Fitting a helical minibinder to a jacalin-type lectin domain

A phenylalanine lay on one strand of the target, its ring within reach of two binder helices. The target was a jacalin-type lectin domain-containing protein from Alphaproteobacteria, possibly just one domain of the full protein, and the starting design was a 77-residue minibinder.

Target sequence: MKTFIYTFSILLYLILSTNKTFGAEFTIEGWGTEKQPTLFSYDSEKLFIVWTSKVQNVSSLGIRSVGECGGTIEIIDGQQIQNIMCESRNKYGKFNFKTNKAKGDAGEGAGNANTQSFIFVGGDGVWGDFVGVKCIGAYFGMPESHFMWKGKCNVPDSLIKNTKEKIANFKEDN

Starting binder: SLRDLMDRLPDAMANYASIFGEVSEVLDELLDALSSDDDDDSDEAVARHMERLRSLSPAMDAEFARISSLAEEIAEQ

In silico complex, binder last:
Amino acid sequence: MKTFIYTFSILLYLILSTNKTFGAEFTIEGWGTEKQPTLFSYDSEKLFIVWTSKVQNVSSLGIRSVGECGGTIEIIDGQQIQNIMCESRNKYGKFNFKTNKAKGDAGEGAGNANTQSFIFVGGDGVWGDFVGVKCIGAYFGMPESHFMWKGKCNVPDSLIKNTKEKIANFKEDN
Amino acid sequence: SLRDLMDRLPDAMANYASIFGEVSEVLDELLDALSSDDDDDSDEAVARHMERLRSLSPAMDAEFARISSLAEEIAEQ
């Protein structure tokens, strides 16, 4: 009947028009403690900072991880470059990401706010397919050397789907 | 009194948790501003959100100090 043909055609059109929303959001929310950084003010316009922390995080997949971060923050001629490696671990494996370009405060102590780009550079278990994912992050320092941090990544829908399947099929002893 | 101290501690913790929640929300807004576009409006929004975060630090310090003081007084009862 003509009504059925129109209804089916509208449903097919809606399915085909979803390709414009390709991509999924992957997020990480973290809380941690940072050590007092080592700071080298070796020139009037140059600063080198060694920064380390311990962090807990939860992803938008609901997976809680624990980890550590360490690396350097440089300020040269008003430009901030982070080179901080983080490793987070959970029962499904581990993942590594590395920060890069940053803006704002140098990420030290209470009241400091900054943003950075980061990229997944390693991982095992269910996380290996994240290598190459590019993200943005935001940091805020809180009292007693605590901080909150959040990251946000746009990823292919297939990555999230495949990761969920690997998690659902995960066998700890196998 | 011990009862009065123990009644005030949950209020101070609730205040701290509220500020903590506000920090979390502003971080979300900051990330949204970063991912929207590269125009001048995005840069201004990012700067506003960073300043809003910085403005929360005094209140957070004050509530943390209040919680610490109350906890110490309770332990001395």

That phenylalanine was F140. With A138, M142 and M148 it made a nonpolar patch, flanked by the lysines K150 and K152. The binder's first helix ran past the patch and the lysines, while the second reached from A113 toward P143. Below, residues numbered above 100 are the target's, and lower numbers are the binder's unless stated otherwise.

All structures, and all verdicts on whether a mutation strengthened, weakened or maintained binding, came from computation rather than measurement. A script chose the mutations, and each variant was built on and compared with the best design so far, the incumbent.

The first variant, D28H+D32G+M50H+D61T, was a far poorer predicted binder than the starting design. On the first helix, D28 and D32 had formed salt bridges with K150 and K152, whereas histidine and glycine only grazed those lysines. On the second, M50 had lain across G104, A113, N114 and T115, and histidine kept just A113. Position 61 stayed marginal. Losing both charge pairs was a plausible cause, though the mutations were not tested separately.

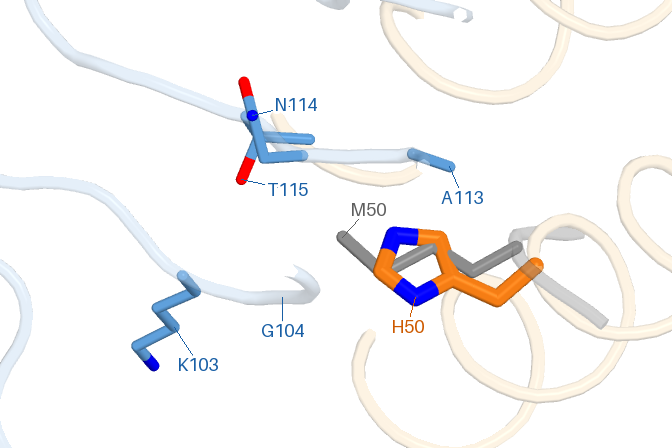
M50H beside target residues G104, A113, N114 and T115, with the old side chain gray, the new one orange and the target's residues blue. The close-ups each come from a single predicted structure, whose polar contacts are dashed; the text counts only contacts that most of the models share.

F64H was predicted to be harmless, and the incumbent stayed. This second-helix position rested against P143 and E144 with either ring, which suggested that it did not need the full hydrophobicity of phenylalanine.

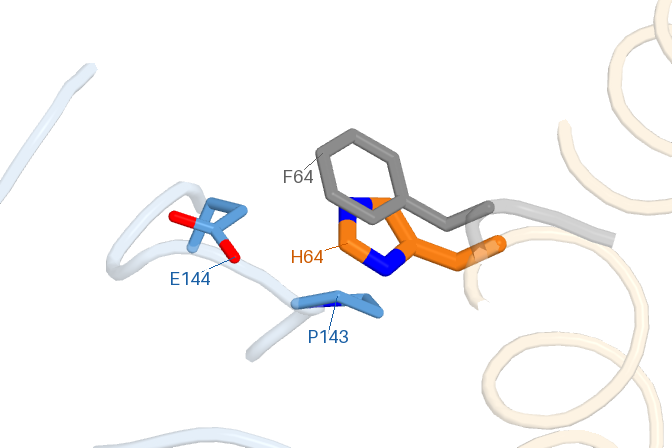
F64H with target residues P143 and E144.

With L34F, binding was about as likely as before, by the model. The phenylalanine, far along the first helix, kept leucine's contacts with T115 and I136 and added Q116, while L31 lost touch with K152. There seemed to be room for a ring but no net reward, and it was not kept.

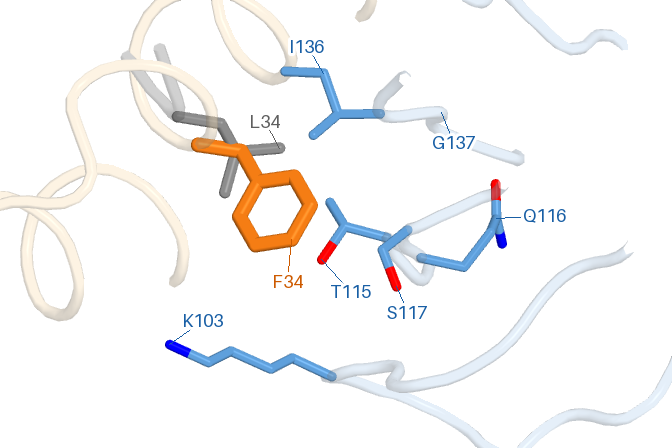
L34F with target residues T115, Q116 and I136.

F20I+L30E+M50F+F64T came out level with the incumbent by the score and was set aside. I20 held on to M142 but let go of M148 and the target's W31. E30 kept T115 without A138, and T64 kept P143 without E144. F50, meanwhile, covered everything methionine had and reached K103 too. Either the lost contacts mattered little, or a gain at one position hid a cost at another.

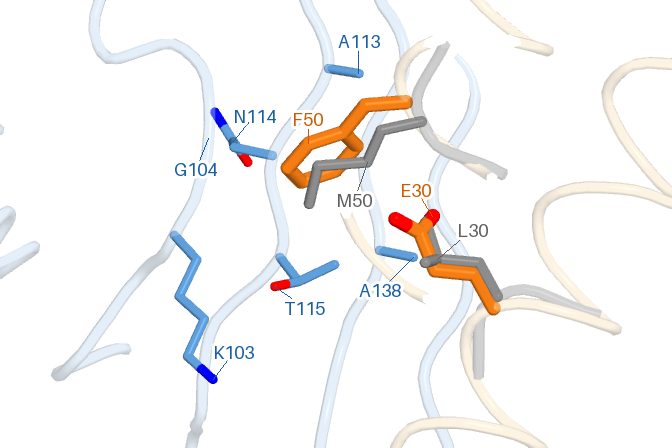
M50F and L30E with target residues K103, G104, A113, N114, T115 and A138.

L53F made the design much less likely to bind, by the model. Leucine on the second helix had sat against A113 and F140, and phenylalanine touched the same residues, while S24 on the other helix lost M148. Those contacts did little to explain so large a drop. Perhaps the rigid ring fitted the space badly and disturbed how the helices were seated.

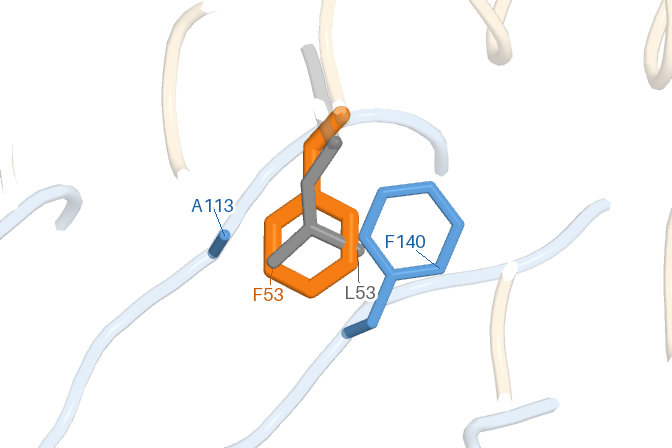
L53F with target residues A113 and F140, the old binder laid onto the new pose.

F20S+S24T+L27M+L53F was inferior by the score. Serine at 20 gave up the phenylalanine's contacts with M142 and M148, and T24 lost the hydrogen bonds S24 had made to K150. M27, in the middle of the patch, spread to F140 and W149, and F53 reached G111. V26 and L30 also met F140, but D28, L31 and M60 each lost some contact. The drop was smaller than with L53F alone, so the other mutations may together have partly accommodated the ring.

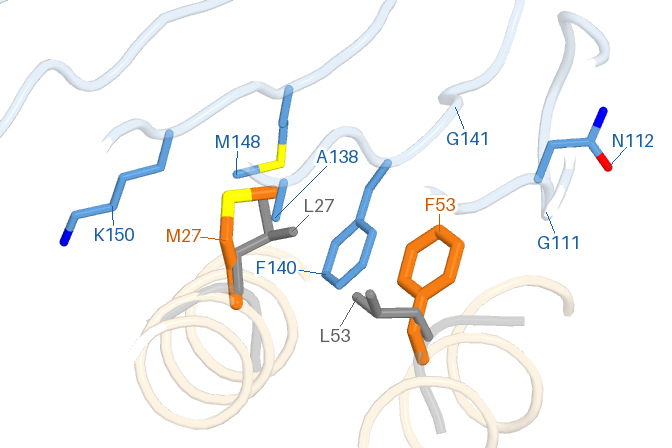
L27M and L53F with target residues G111, A138, F140, M148 and K150.

D28S+L53K+R54H+F64K was predicted to be very harmful. The model could not place this binder reliably, leaving no new contacts to interpret. The mutations removed the acid that had paired with K150 and the arginine that had paired with D105, and put a charge where leucine had met F140. Any of these could have contributed.

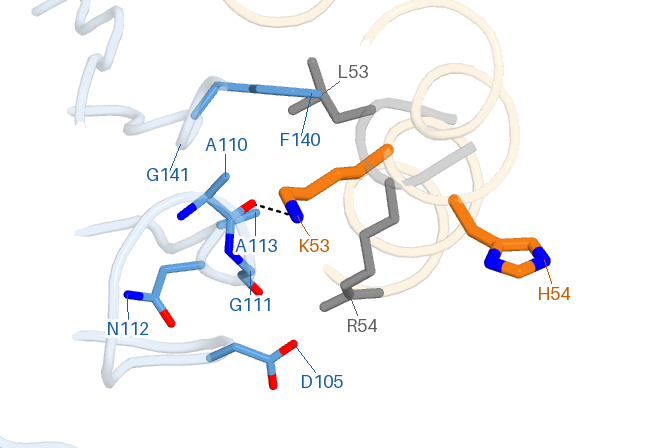
L53K and R54H with target residues D105, A113 and F140.

V23A gave a better predicted binder and became the incumbent. Valine on the first helix had faced F140 and M148, and alanine still touched both. Nearby, F20 lost the target's W31 and S24 lost M148, so added contacts could not account for the gain. Alanine favors a helix more than the beta-branched valine does, and its small side chain may also have settled more comfortably against the patch.

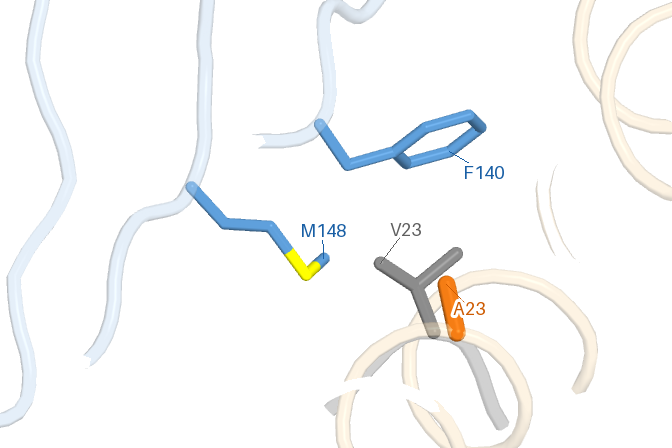
V23A with target residues F140 and M148.

F64Y, made on this new background, was neither superior nor inferior by the score and was not adopted. Tyrosine lay against P143 and E144 as phenylalanine had, with no new interaction evident for its hydroxyl. As with histidine, the position appeared to tolerate a more polar ring.

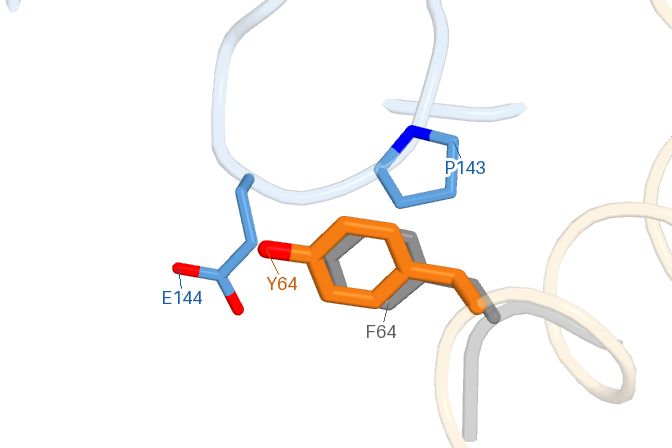
F64Y with target residues P143 and E144.

The model rated L30Y far less likely to bind. Leucine on the first helix had spanned T115 and A138, but tyrosine kept only T115, and L34 and M50 lost I136 and N114 respectively. Glutamate here had also given up A138, in a combination that did no harm, so that loss alone was an unconvincing explanation. More probably the bulky ring crowded this part of the interface.

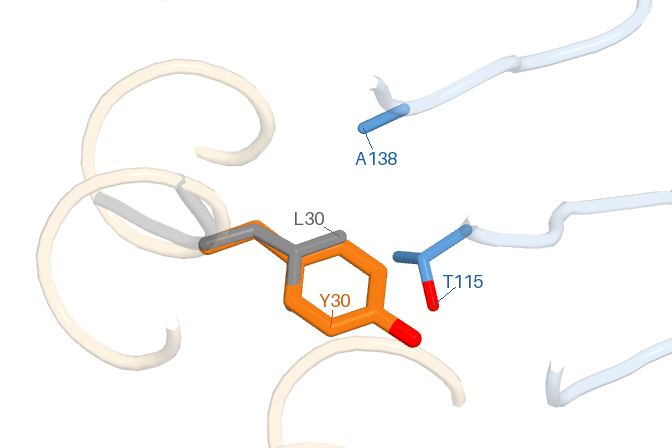
L30Y with target residues T115 and A138.

M13E+D43E+R54A+S57K was superior by the score and took over as the incumbent, with A23 retained. Serine at 57, on the second helix, had only brushed the target, whereas lysine lay along N112, F140 and G141. A lysine's long hydrocarbon stem can cover an aromatic ring while its charged tip stays in water. Neither E13 nor E43 made a lasting contact, and A54 gave up the salt bridge to D105. L34 also lost I136, and M50 lost G104 and N114. K57 offered the most visible explanation, but no variant separated it from its companions.

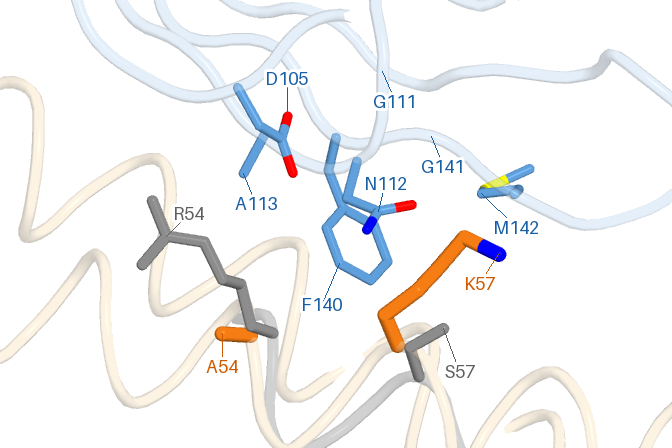
S57K and R54A with target residues D105, N112, F140 and G141.

Y16M+L27M+D28Y+L34H proved a much poorer predicted binder, although it made several new contacts. M27 extended to Y139 and W149, H34 hydrogen-bonded to T115, and Y28 hydrogen-bonded to the target's E29, whose like charge had sat close to D28. In exchange, the salt bridge to K150 disappeared and M16 scarcely reached P143, where tyrosine had rested. The backbone hydrogen bond between S24 and K150 also went, as did the bond from S35 to K152 and the contact of K57 with F140. The polar links to the lysines may have been worth more than what replaced them.

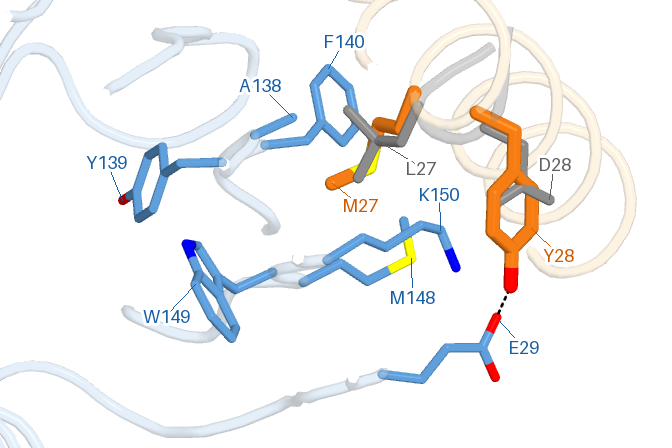
L27M and D28Y with target residues E29, Y139, F140, W149 and K150.

For Y16L+S24E+L27H+D28K, the prediction was one of severe harm. No trustworthy bound arrangement emerged, so only the old contacts offered clues. S24 and D28 had both held K150, and a lysine at 28 would have met it with a like charge. Histidine brought polarity to the spot where L27 had covered A138, F140 and M148, and Y16 lost the ring that had met P143.

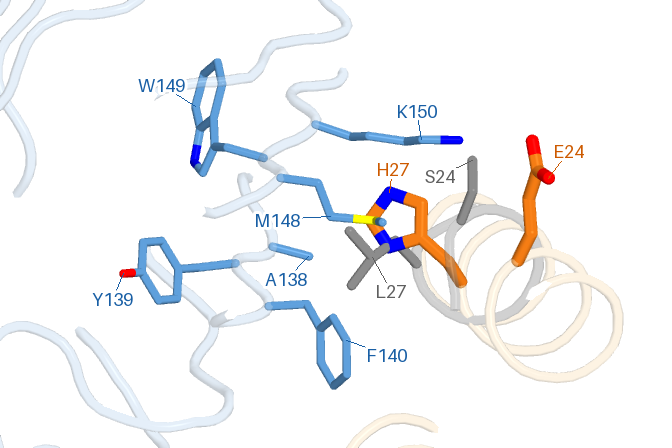
L27H and S24E with target residues A138, F140, M148 and K150, the variant laid onto the earlier design's pose.

L53I was a poorer predicted binder than the incumbent. Isoleucine reached A113 and F140 just as leucine had, so the contacts did not explain the difference. The two are the same size, but isoleucine branches nearer the backbone. Together with L53F, this suggested a position sensitive to shape.

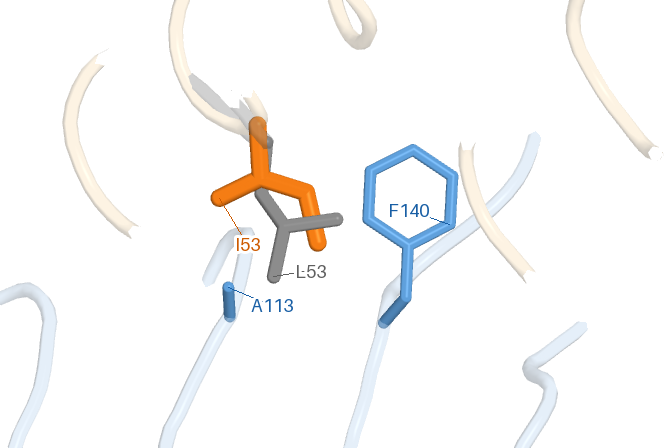
L53I with target residues A113 and F140.

Y16R+L53Y+M60L+F64V was markedly inferior by the score. R16 no longer held P143, and L60 kept M142 and P143 but fell short of F140. V64 retained its predecessor's partners. Y53 stayed on A113 and F140 and added a hydrogen bond to the backbone of G141. Around it, A23 and K57 lost F140 while V26 and L30 gained it, as those two had when F53 appeared in combination. A ring at 53 may again have shifted the helices, though the blame could not be assigned to one mutation.

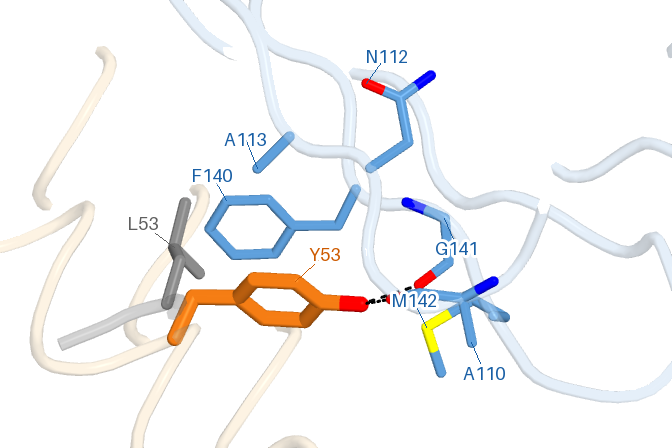
L53Y with target residues A113, F140 and G141.

L31V was predicted to be harmless but brought no gain, so the incumbent stood. The shorter side chain on the first helix kept G137, A138, K150 and K152 while releasing I136 and G151. L34 picked up I136, perhaps in compensation, and S35 lost its hydrogen bond to K152.

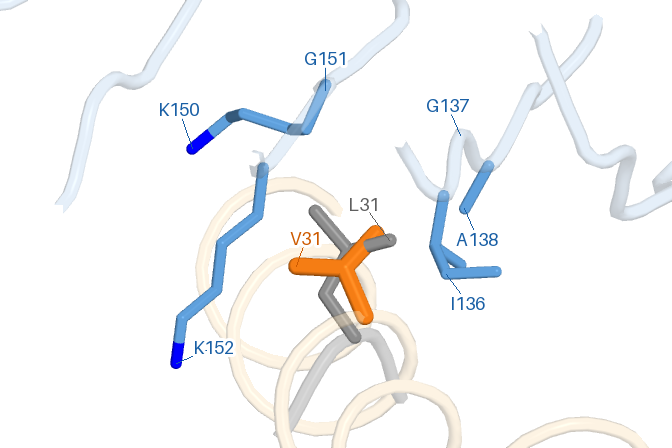
L31V with target residues I136, G137, A138, K150, G151 and K152.

The best design overall therefore carried M13E+V23A+D43E+R54A+S57K. It was a better predicted binder than the start, and its interface was modelled with confidence.

Final binder: SLRDLMDRLPDAEANYASIFGEASEVLDELLDALSSDDDDDSEEAVARHMERLASLKPAMDAEFARISSLAEEIAEQ

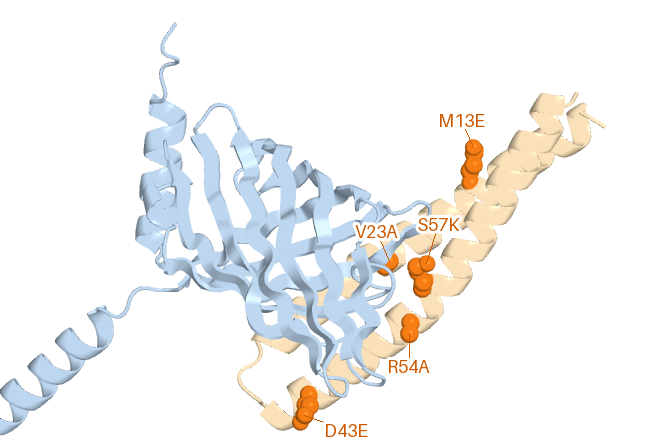
The whole final complex, with the target pale blue, the binder pale orange and the side chains that differ from the start shown as orange spheres.

Taken together, the predictions favored a close, uncrowded fit around the target's F140. That meant a small alanine at binder position 23 and leucine at 53, the two choices best supported by single mutations. L27 and M60 completed the nonpolar cover in the final model, along with the stem of K57, which arrived as part of a helpful group. Beside them, aliphatic side chains at 30 and 31 covered A138, with valine serving as well as leucine at 31.

At the target's lysines, the predictions favored keeping S24 and D28 for K150 and an acid at 32 for K152, although this evidence came only from combined mutations. Positions 34 and 64 were more forgiving, and the best design did without the salt bridge to D105. The changes to avoid were a ring or beta-branching at 53, tyrosine at 30 and, less certainly, giving up the charge pairs with the lysines in return for broader contact.